A phenylalanine on a loop, beside a helix bearing glutamine, aspartate and serine, marks the site we are looking at. The target is a CobQ/CobB/MinD/ParA nucleotide binding domain-containing protein from Acetobacter.

Here is its sequence: MSSRKSAAPSDNDKQQQPRFLMGSGRGGSGKSLCLSYMIERCLQHSRRPLIADLDRTNRTLSQLYPEAFTCEEASDSAVMHSCIQFLDSMIAAQTSAVMDIGGGDFIGLKILTELSIVELLQANNFKVTFLFPVGSDPDYLAPVARLLDMNLLDGADIIMALNGALADESSTGIAGFKSLADAPEIKAIRKMGGQLVFVPKLPGARVLAEHRLTLSQAAADHPAEDGFRLGVTRSFQVRRWLAEMDHSFGHIADILP

And here is our starting minibinder, 63 residues long: MSIEMEILLKALERSAKRLEEMLESGEASEEEIERQISTVKGLIKLIKKQAAKDERQERIYLN

In silico complex, binder last:
Amino acid sequence: MSSRKSAAPSDNDKQQQPRFLMGSGRGGSGKSLCLSYMIERCLQHSRRPLIADLDRTNRTLSQLYPEAFTCEEASDSAVMHSCIQFLDSMIAAQTSAVMDIGGGDFIGLKILTELSIVELLQANNFKVTFLFPVGSDPDYLAPVARLLDMNLLDGADIIMALNGALADESSTGIAGFKSLADAPEIKAIRKMGGQLVFVPKLPGARVLAEHRLTLSQAAADHPAEDGFRLGVTRSFQVRRWLAEMDHSFGHIADILP
Amino acid sequence: MSIEMEILLKALERSAKRLEEMLESGEASEEEIERQISTVKGLIKLIKKQAAKDERQERIYLN
Repeated sequence: MSSRKSAAPSDNDKQQQPRFLMGSGRGGSGKSLCLSYMIERCLQHSRRPLIADLDRTNRTLSQLYPEAFTCEEASDSAVMHSCIQFLDSMIAAQTSAVMDIGGGDFIGLKILTELSIVELLQANNFKVTFLFPVGSDPDYLAPVARLLDMNLLDGADIIMALNGALADESSTGIAGFKSLADAPEIKAIRKMGGQLVFVPKLPGARVLAEHRLTLSQAAADHPAEDGFRLGVTRSFQVRRWLAEMDHSFGHIADILP
Repeated sequence: MSIEMEILLKALERSAKRLEEMLESGEASEEEIERQISTVKGLIKLIKKQAAKDERQERIYLN
């Protein structure tokens, strides 16, 4: 058995199989930041994913990406209908997508249960990846624990994004998450082949959200629509953070959109 | 026209043609027809948002 060791498929990275990445997690877990990175990574490779923002309480993704598919009504049935409509449209287009859905919300569980999303999308030629951002507090694992108990993650690729902004005391990489080392959820995910990826803290992430700056705009010191500019120093910090993110996610590029 | 728009418009054309075939055959259930209509509506929503984005990007480029 040989390991996969191919050249980086950067400039001609045309994916023949579309990829669906769904982010789920508690409010404040860093979900929007991680999904924004995934979208901007696609753009750096000249790929433009469809975007769905179905988080009823936090519309950060659709504020950054006005092309995002949204649900205007907040009821469970409206969100379910919008999810089905988006997935059917995505399948018809055979185009990769990034979806944000509320992680502490019963509707996310209902969607996964009622739609058999992994089976449905794989039958329609998609790679399926779930991304779960977590802090070092074990309570961040509750959404994942429930999905594991119901076998709803079977067959998908799984990313646990260890959010350095939410780590114990000194955030020196993965060491800030030692409180999770023996968590049964972490052990289960690793046994399934899931990947743990460290996400470094982005200085000033809140400022980007306040001014609706994408990561690429911030890195280039591009003015926001309101005229705000991050400035040379903070823009350099964003560029450095993006390089760190590329390093953290580089070994699993084949399961990303 | 952007490449994103081209992809969505081709998907809309295929999806509309499938709906037409379902109506002409008479074999599709009411539920199947309603779901295909919803797919067409979803693609139209995505197209409208993409068109607004393409128009805004064009204005920024010209300024």

The binder's second helix runs past that phenylalanine, F69, and target Q85, D88 and S89, while its first helix meets target R48, A92 and A93. All structures and effects here are computed predictions, with no experiment to confirm them. Each design is compared with the template, the best design so far, and substitutions carry forward only when I say the template changes.

## Design 1: L43M

Binder L43, on the second helix, rests against target S89 and shares a backbone hydrogen bond with it. With methionine, predicted binding is sharply reduced. The binder can no longer be placed reliably, perhaps because this spot needs leucine's compact, branched shape.

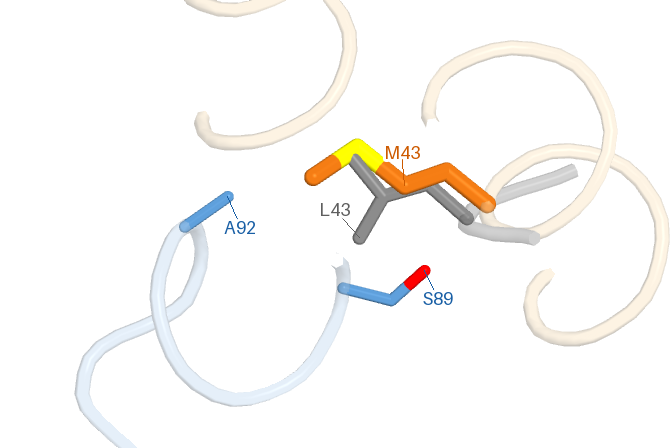
L43M is overlaid on the earlier pose near target S89 and A92, with the old side chain gray, the new one orange and target residues blue. Throughout, dashed lines are the polar contacts of just the one model drawn; the description keeps to bonds found in a majority of the models.

## Design 2: L46V

Binder L46 nestles against target L50 and F69. Valine is predicted to destabilize the complex severely. No trustworthy arrangement emerges; valine may be too short to reach this hydrophobic patch.

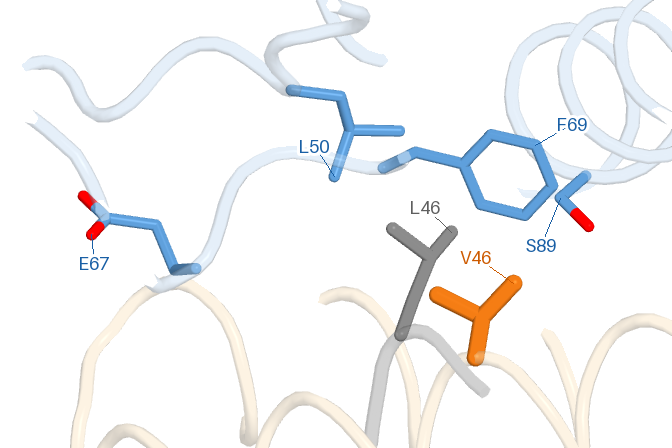
L46V is shown with target L50, E67, F69 and S89.

## Design 3: G42S

Binder G42 only grazes target F69, Q85 and S89. Serine comes out far behind in the prediction, leaving the binding mode uncertain. Having no side chain may be what lets the helix lie close here.

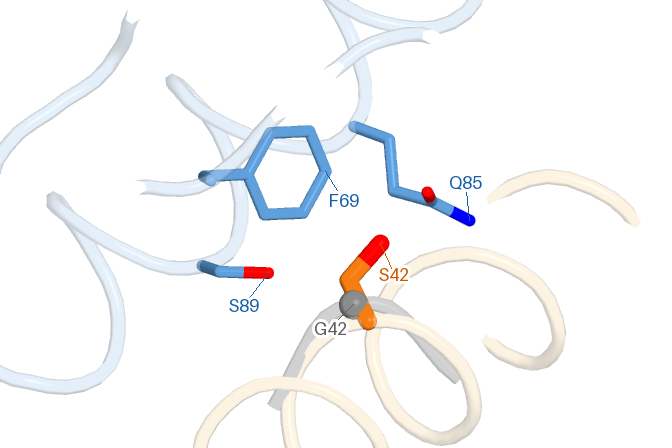
G42S is overlaid on the earlier pose beside target F69, Q85 and S89.

## Design 4: A11G

On the first helix, binder A11 sits against target A93. Glycine reduces predicted binding. It merely brushes target A92 and A93, and although binder I7 picks up target T95, binder L46 loses target L50. Alanine's methyl group probably supports both the packing and the helix.

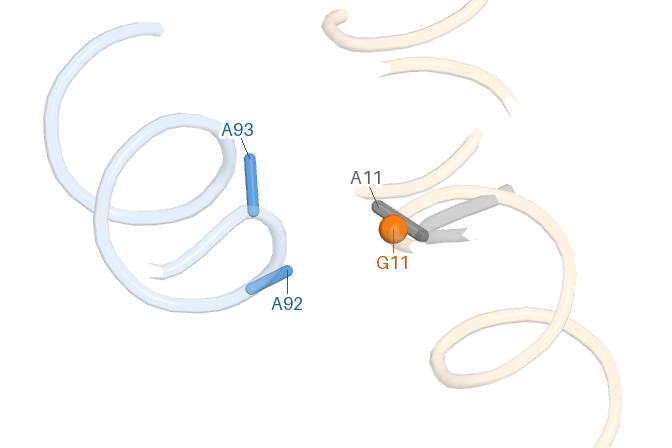
A11G appears opposite target A92 and A93.

## Design 5: G42Y

Now tyrosine replaces the binder glycine facing target F69, Q85 and S89. Predicted binding is greatly reduced. There is no dependable structure to inspect, but the ring plausibly finds no room.

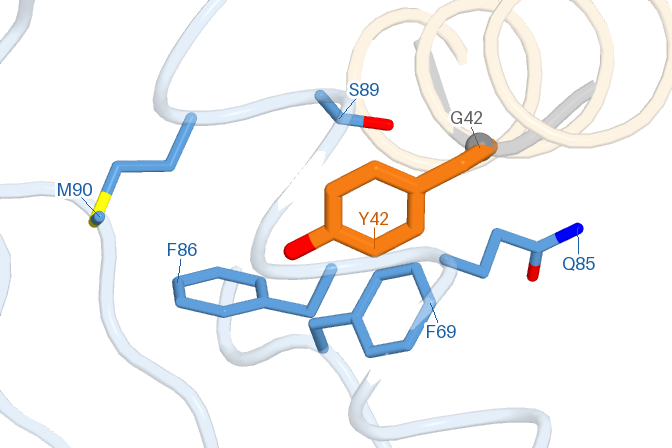
G42Y is superimposed on the earlier pose among target F69, Q85, F86, S89 and M90.

## Design 6: G42L

What about leucine at that same lightly touching position? It is predicted to destabilize the complex badly, and the binder's placement is unresolved. Hydrophobic character apparently cannot make up for added bulk.

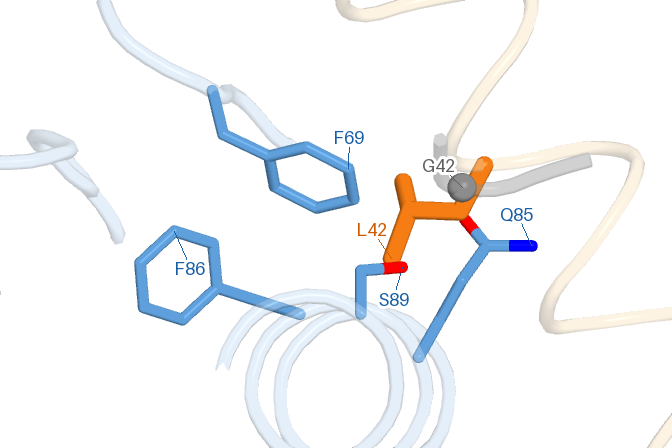
G42L is set on the earlier pose near target F69, Q85, F86 and S89.

## Design 7: E4R+K41A+Q50Y

Binder E4 forms a salt bridge with target R48, binder K41 skims target Q85, and binder Q50 has no consistent partner. With all three substituted, predicted binding is essentially unchanged.

The new tyrosine lies against target L50 and E67 and hydrogen-bonds to the target's I51 backbone, while the arginine puts a like charge beside target R48. Gains and losses may cancel, but we cannot separate them.

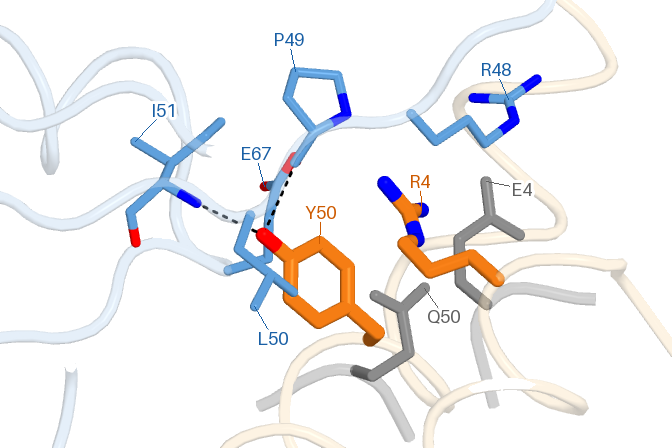
E4R and Q50Y are shown with target R48, L50, I51 and E67.

## Design 8: L8V

Binder L8, on the first helix, just reaches target L50. Valine falls far behind in the prediction, with no reliable docking. So faint a contact hardly explains this; leucine may also help hold the binder's helices together.

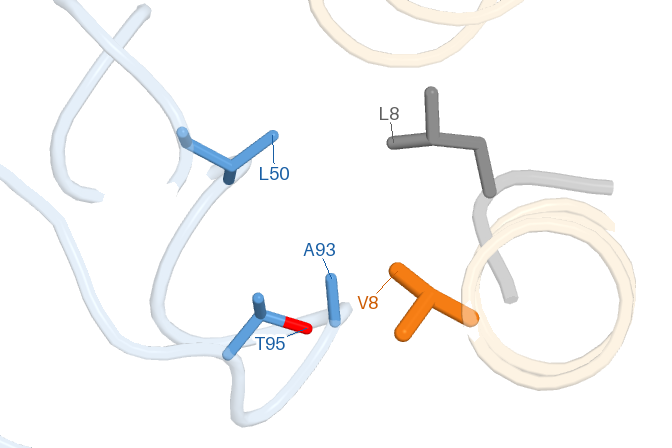
L8V is overlaid on the earlier pose near target L50, A93 and T95.

## Design 9: Q50H

Binder Q50, which makes no lasting target contact, becomes histidine. Predicted binding is improved, and this design becomes the template. The ring settles against target E67, although binder L46 loses touch with target L50. A polar ring may suit this charged edge of the site.

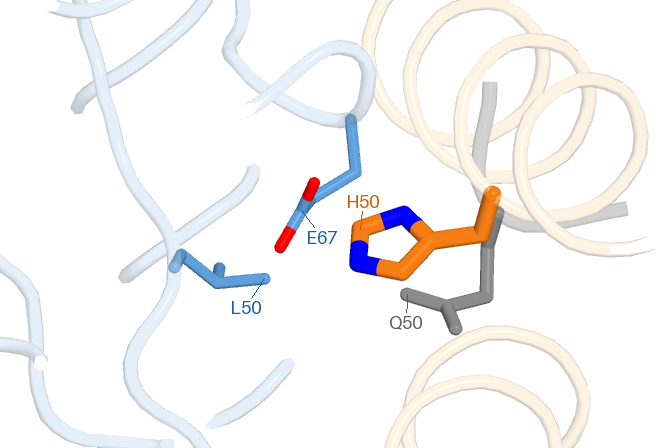
Q50H appears beside target L50 and E67.

## Design 10: L8Y

In the new template, binder L8 leans on target L50. Tyrosine here is predicted to destabilize the complex strongly, and no clear binding mode remains. Since smaller valine also fares badly, the position seems to need leucine's size and shape.

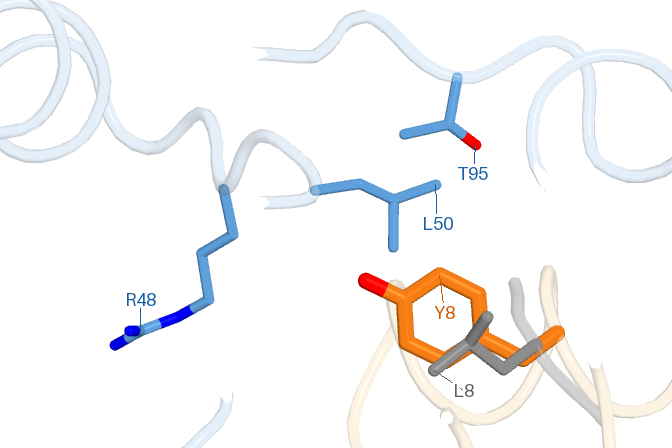
L8Y is shown with target R48, L50 and T95.

## Design 11: K41L+L43R+L46Y

Along the second helix, binder K41 grazes target Q85, while binder L43 and L46 press on target S89 and F69, respectively. The combination comes out far behind in the prediction and cannot be positioned with confidence. Losing the leucines is a likely cause, given their earlier sensitivity, though none of these substitutions is tested alone.

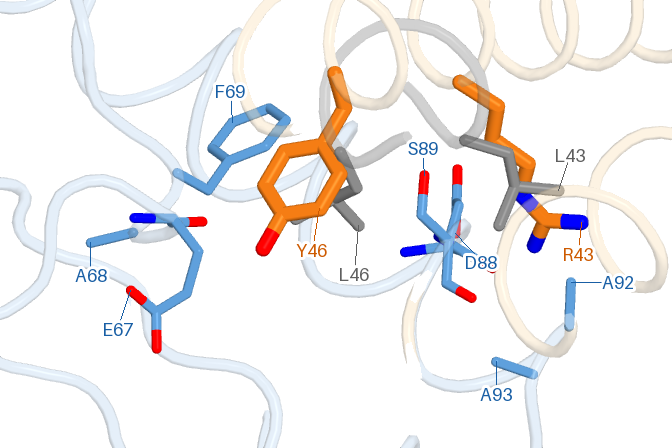
L43R and L46Y are superimposed on the earlier pose near target E67, F69, S89 and A92.

## Design 12: T39I

Binder T39 touches target D88 and shares a backbone hydrogen bond with target S89. With isoleucine, predicted binding is reduced. Both contacts persist, so they do not explain the drop; possibly a nonpolar side chain is a poorer neighbor for aspartate.

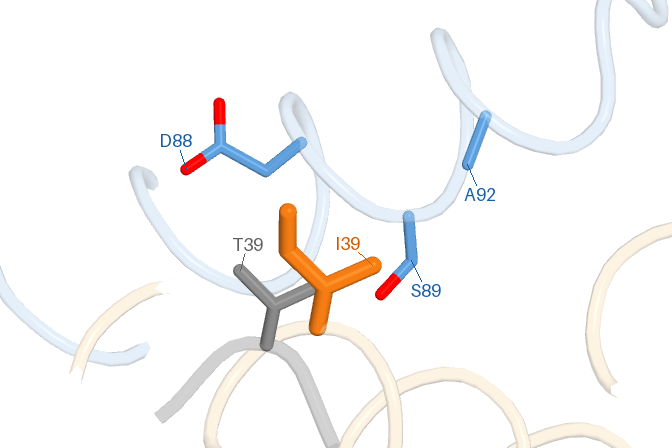
T39I appears with target D88, S89 and A92.

## Design 13: K53G

Binder K53 lies against target P66 and E67, forming a salt bridge with the latter, but sits close to the target's positive R48. Glycine leaves predicted binding about the same.

It scarcely reaches those residues. Binder E4 and R56 lose their salt bridges and H50 leaves target E67, while binder E4 gains a hydrogen bond to the target's R48 backbone and binder I7 meets target A93. These gains, with less repulsion, may offset the losses.

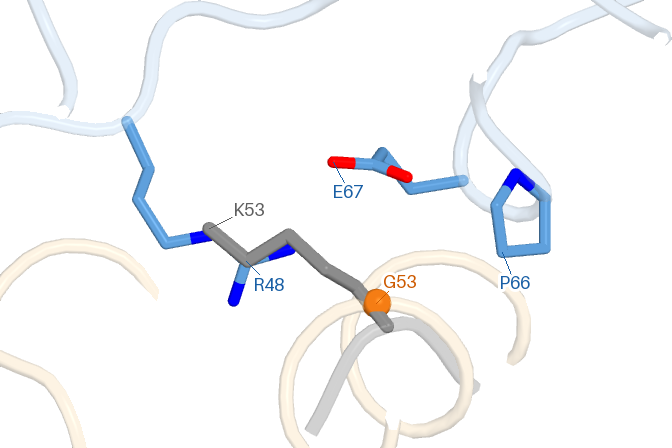
K53G is shown near target R48, P66 and E67, with the old binder overlaid on the new pose.

## Design 14: R14K

Binder R14 hydrogen-bonds to the backbone of target A92. Lysine comes out roughly level in the prediction. It holds no persistent target contact, suggesting that this bond contributes little.

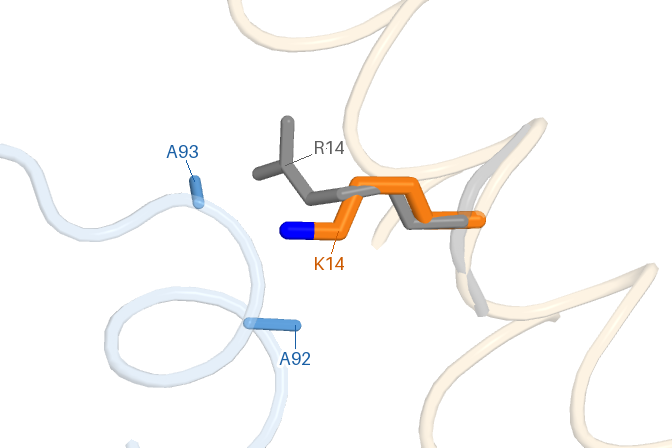
R14K appears near target A92 and A93.

## Design 15: K49R

In the template, binder K49 runs along target E67 and A68 and hydrogen-bonds to target T70. With arginine, predicted binding is effectively unchanged. It stays against target E67 and bonds to the A68 backbone instead, so either long, positive side chain seems to serve.

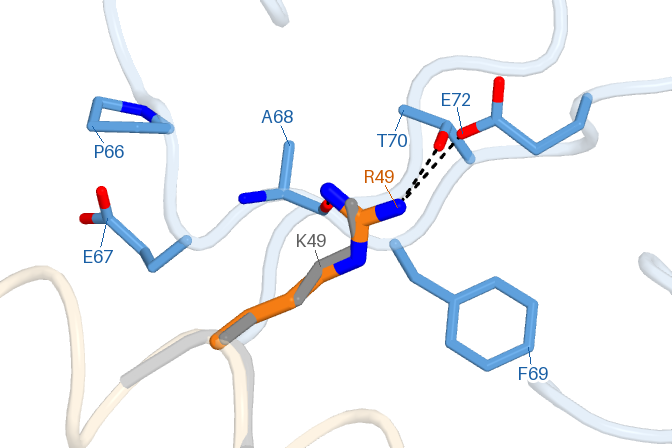
K49R is shown with target E67, A68, F69 and T70.

## Design 16: G42K

Flexible, charged lysine now replaces binder G42, next to target F69, Q85 and S89. Predicted binding is drastically reduced, with no credible placement. Small, aromatic, aliphatic and charged replacements all behave alike, which points to a lack of space.

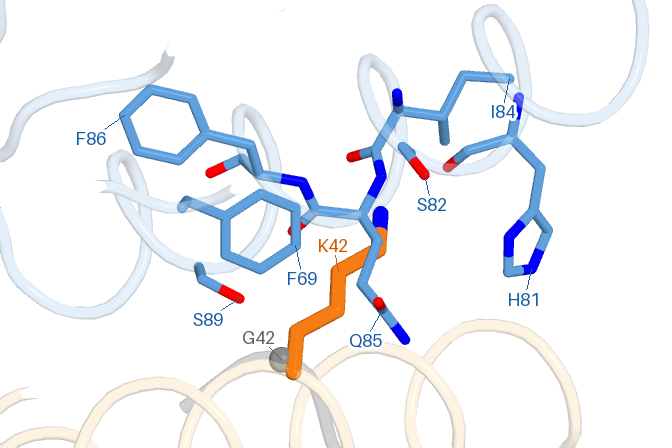
K53's helix neighbor G42K is set on the earlier pose among target F69, H81, Q85, F86 and S89.

## Design 17: A28S+K53G+Q57F

Binder A28, in the loop, and Q57, on the second helix, have no regular target partners; binder K53 pairs with target E67 near target R48. Together, the substitutions are predicted to stabilize the complex, giving a new template.

The phenylalanine fits against target L43, S46 and R48, the glycine makes only glancing contact, and the serine finds no partner. Binder L46 regains target L50, while the other contacts shift much as in design 13. Since K53G alone is neutral, the ring's packing is the likeliest contributor, but no design isolates it.

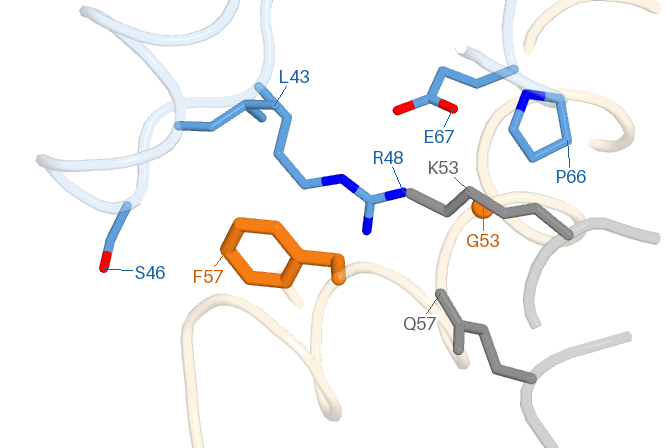
K53G and Q57F appear with target L43, S46, R48, P66 and E67.

## What the target favors

The best design overall carries A28S+Q50H+K53G+Q57F and comes out far ahead of the start in the prediction, with a confidently modelled interface.

Its sequence is: MSIEMEILLKALERSAKRLEEMLESGESSEEEIERQISTVKGLIKLIKKHAAGDERFERIYLN

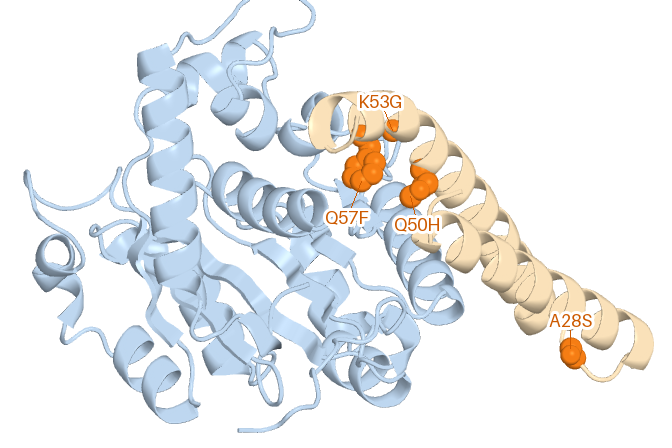
The whole final complex shows the target in pale blue, the binder in pale orange and side chains that differ from the start as orange spheres.

At the center, the predictions favor a close fit: binder glycine 42 facing target F69, leucine 43 on target S89, leucine 46 on target L50, F69 and F86, and threonine 39 beside target D88. From the first helix, they favor leucine 8 against target L50 and alanine 11 against target A93.

Farther along, they favor histidine 50 and, in combination with serine 28 and glycine 53, phenylalanine 57. In the final model, binder H50, D54 and F57 all gather around target R48. The binder's positions 14 and 49 accept either lysine or arginine.

What the predictions disfavor is any side chain tried at binder position 42, reshaping the leucines at 8, 43 and 46, and, less severely, glycine at 11 or isoleucine at 39.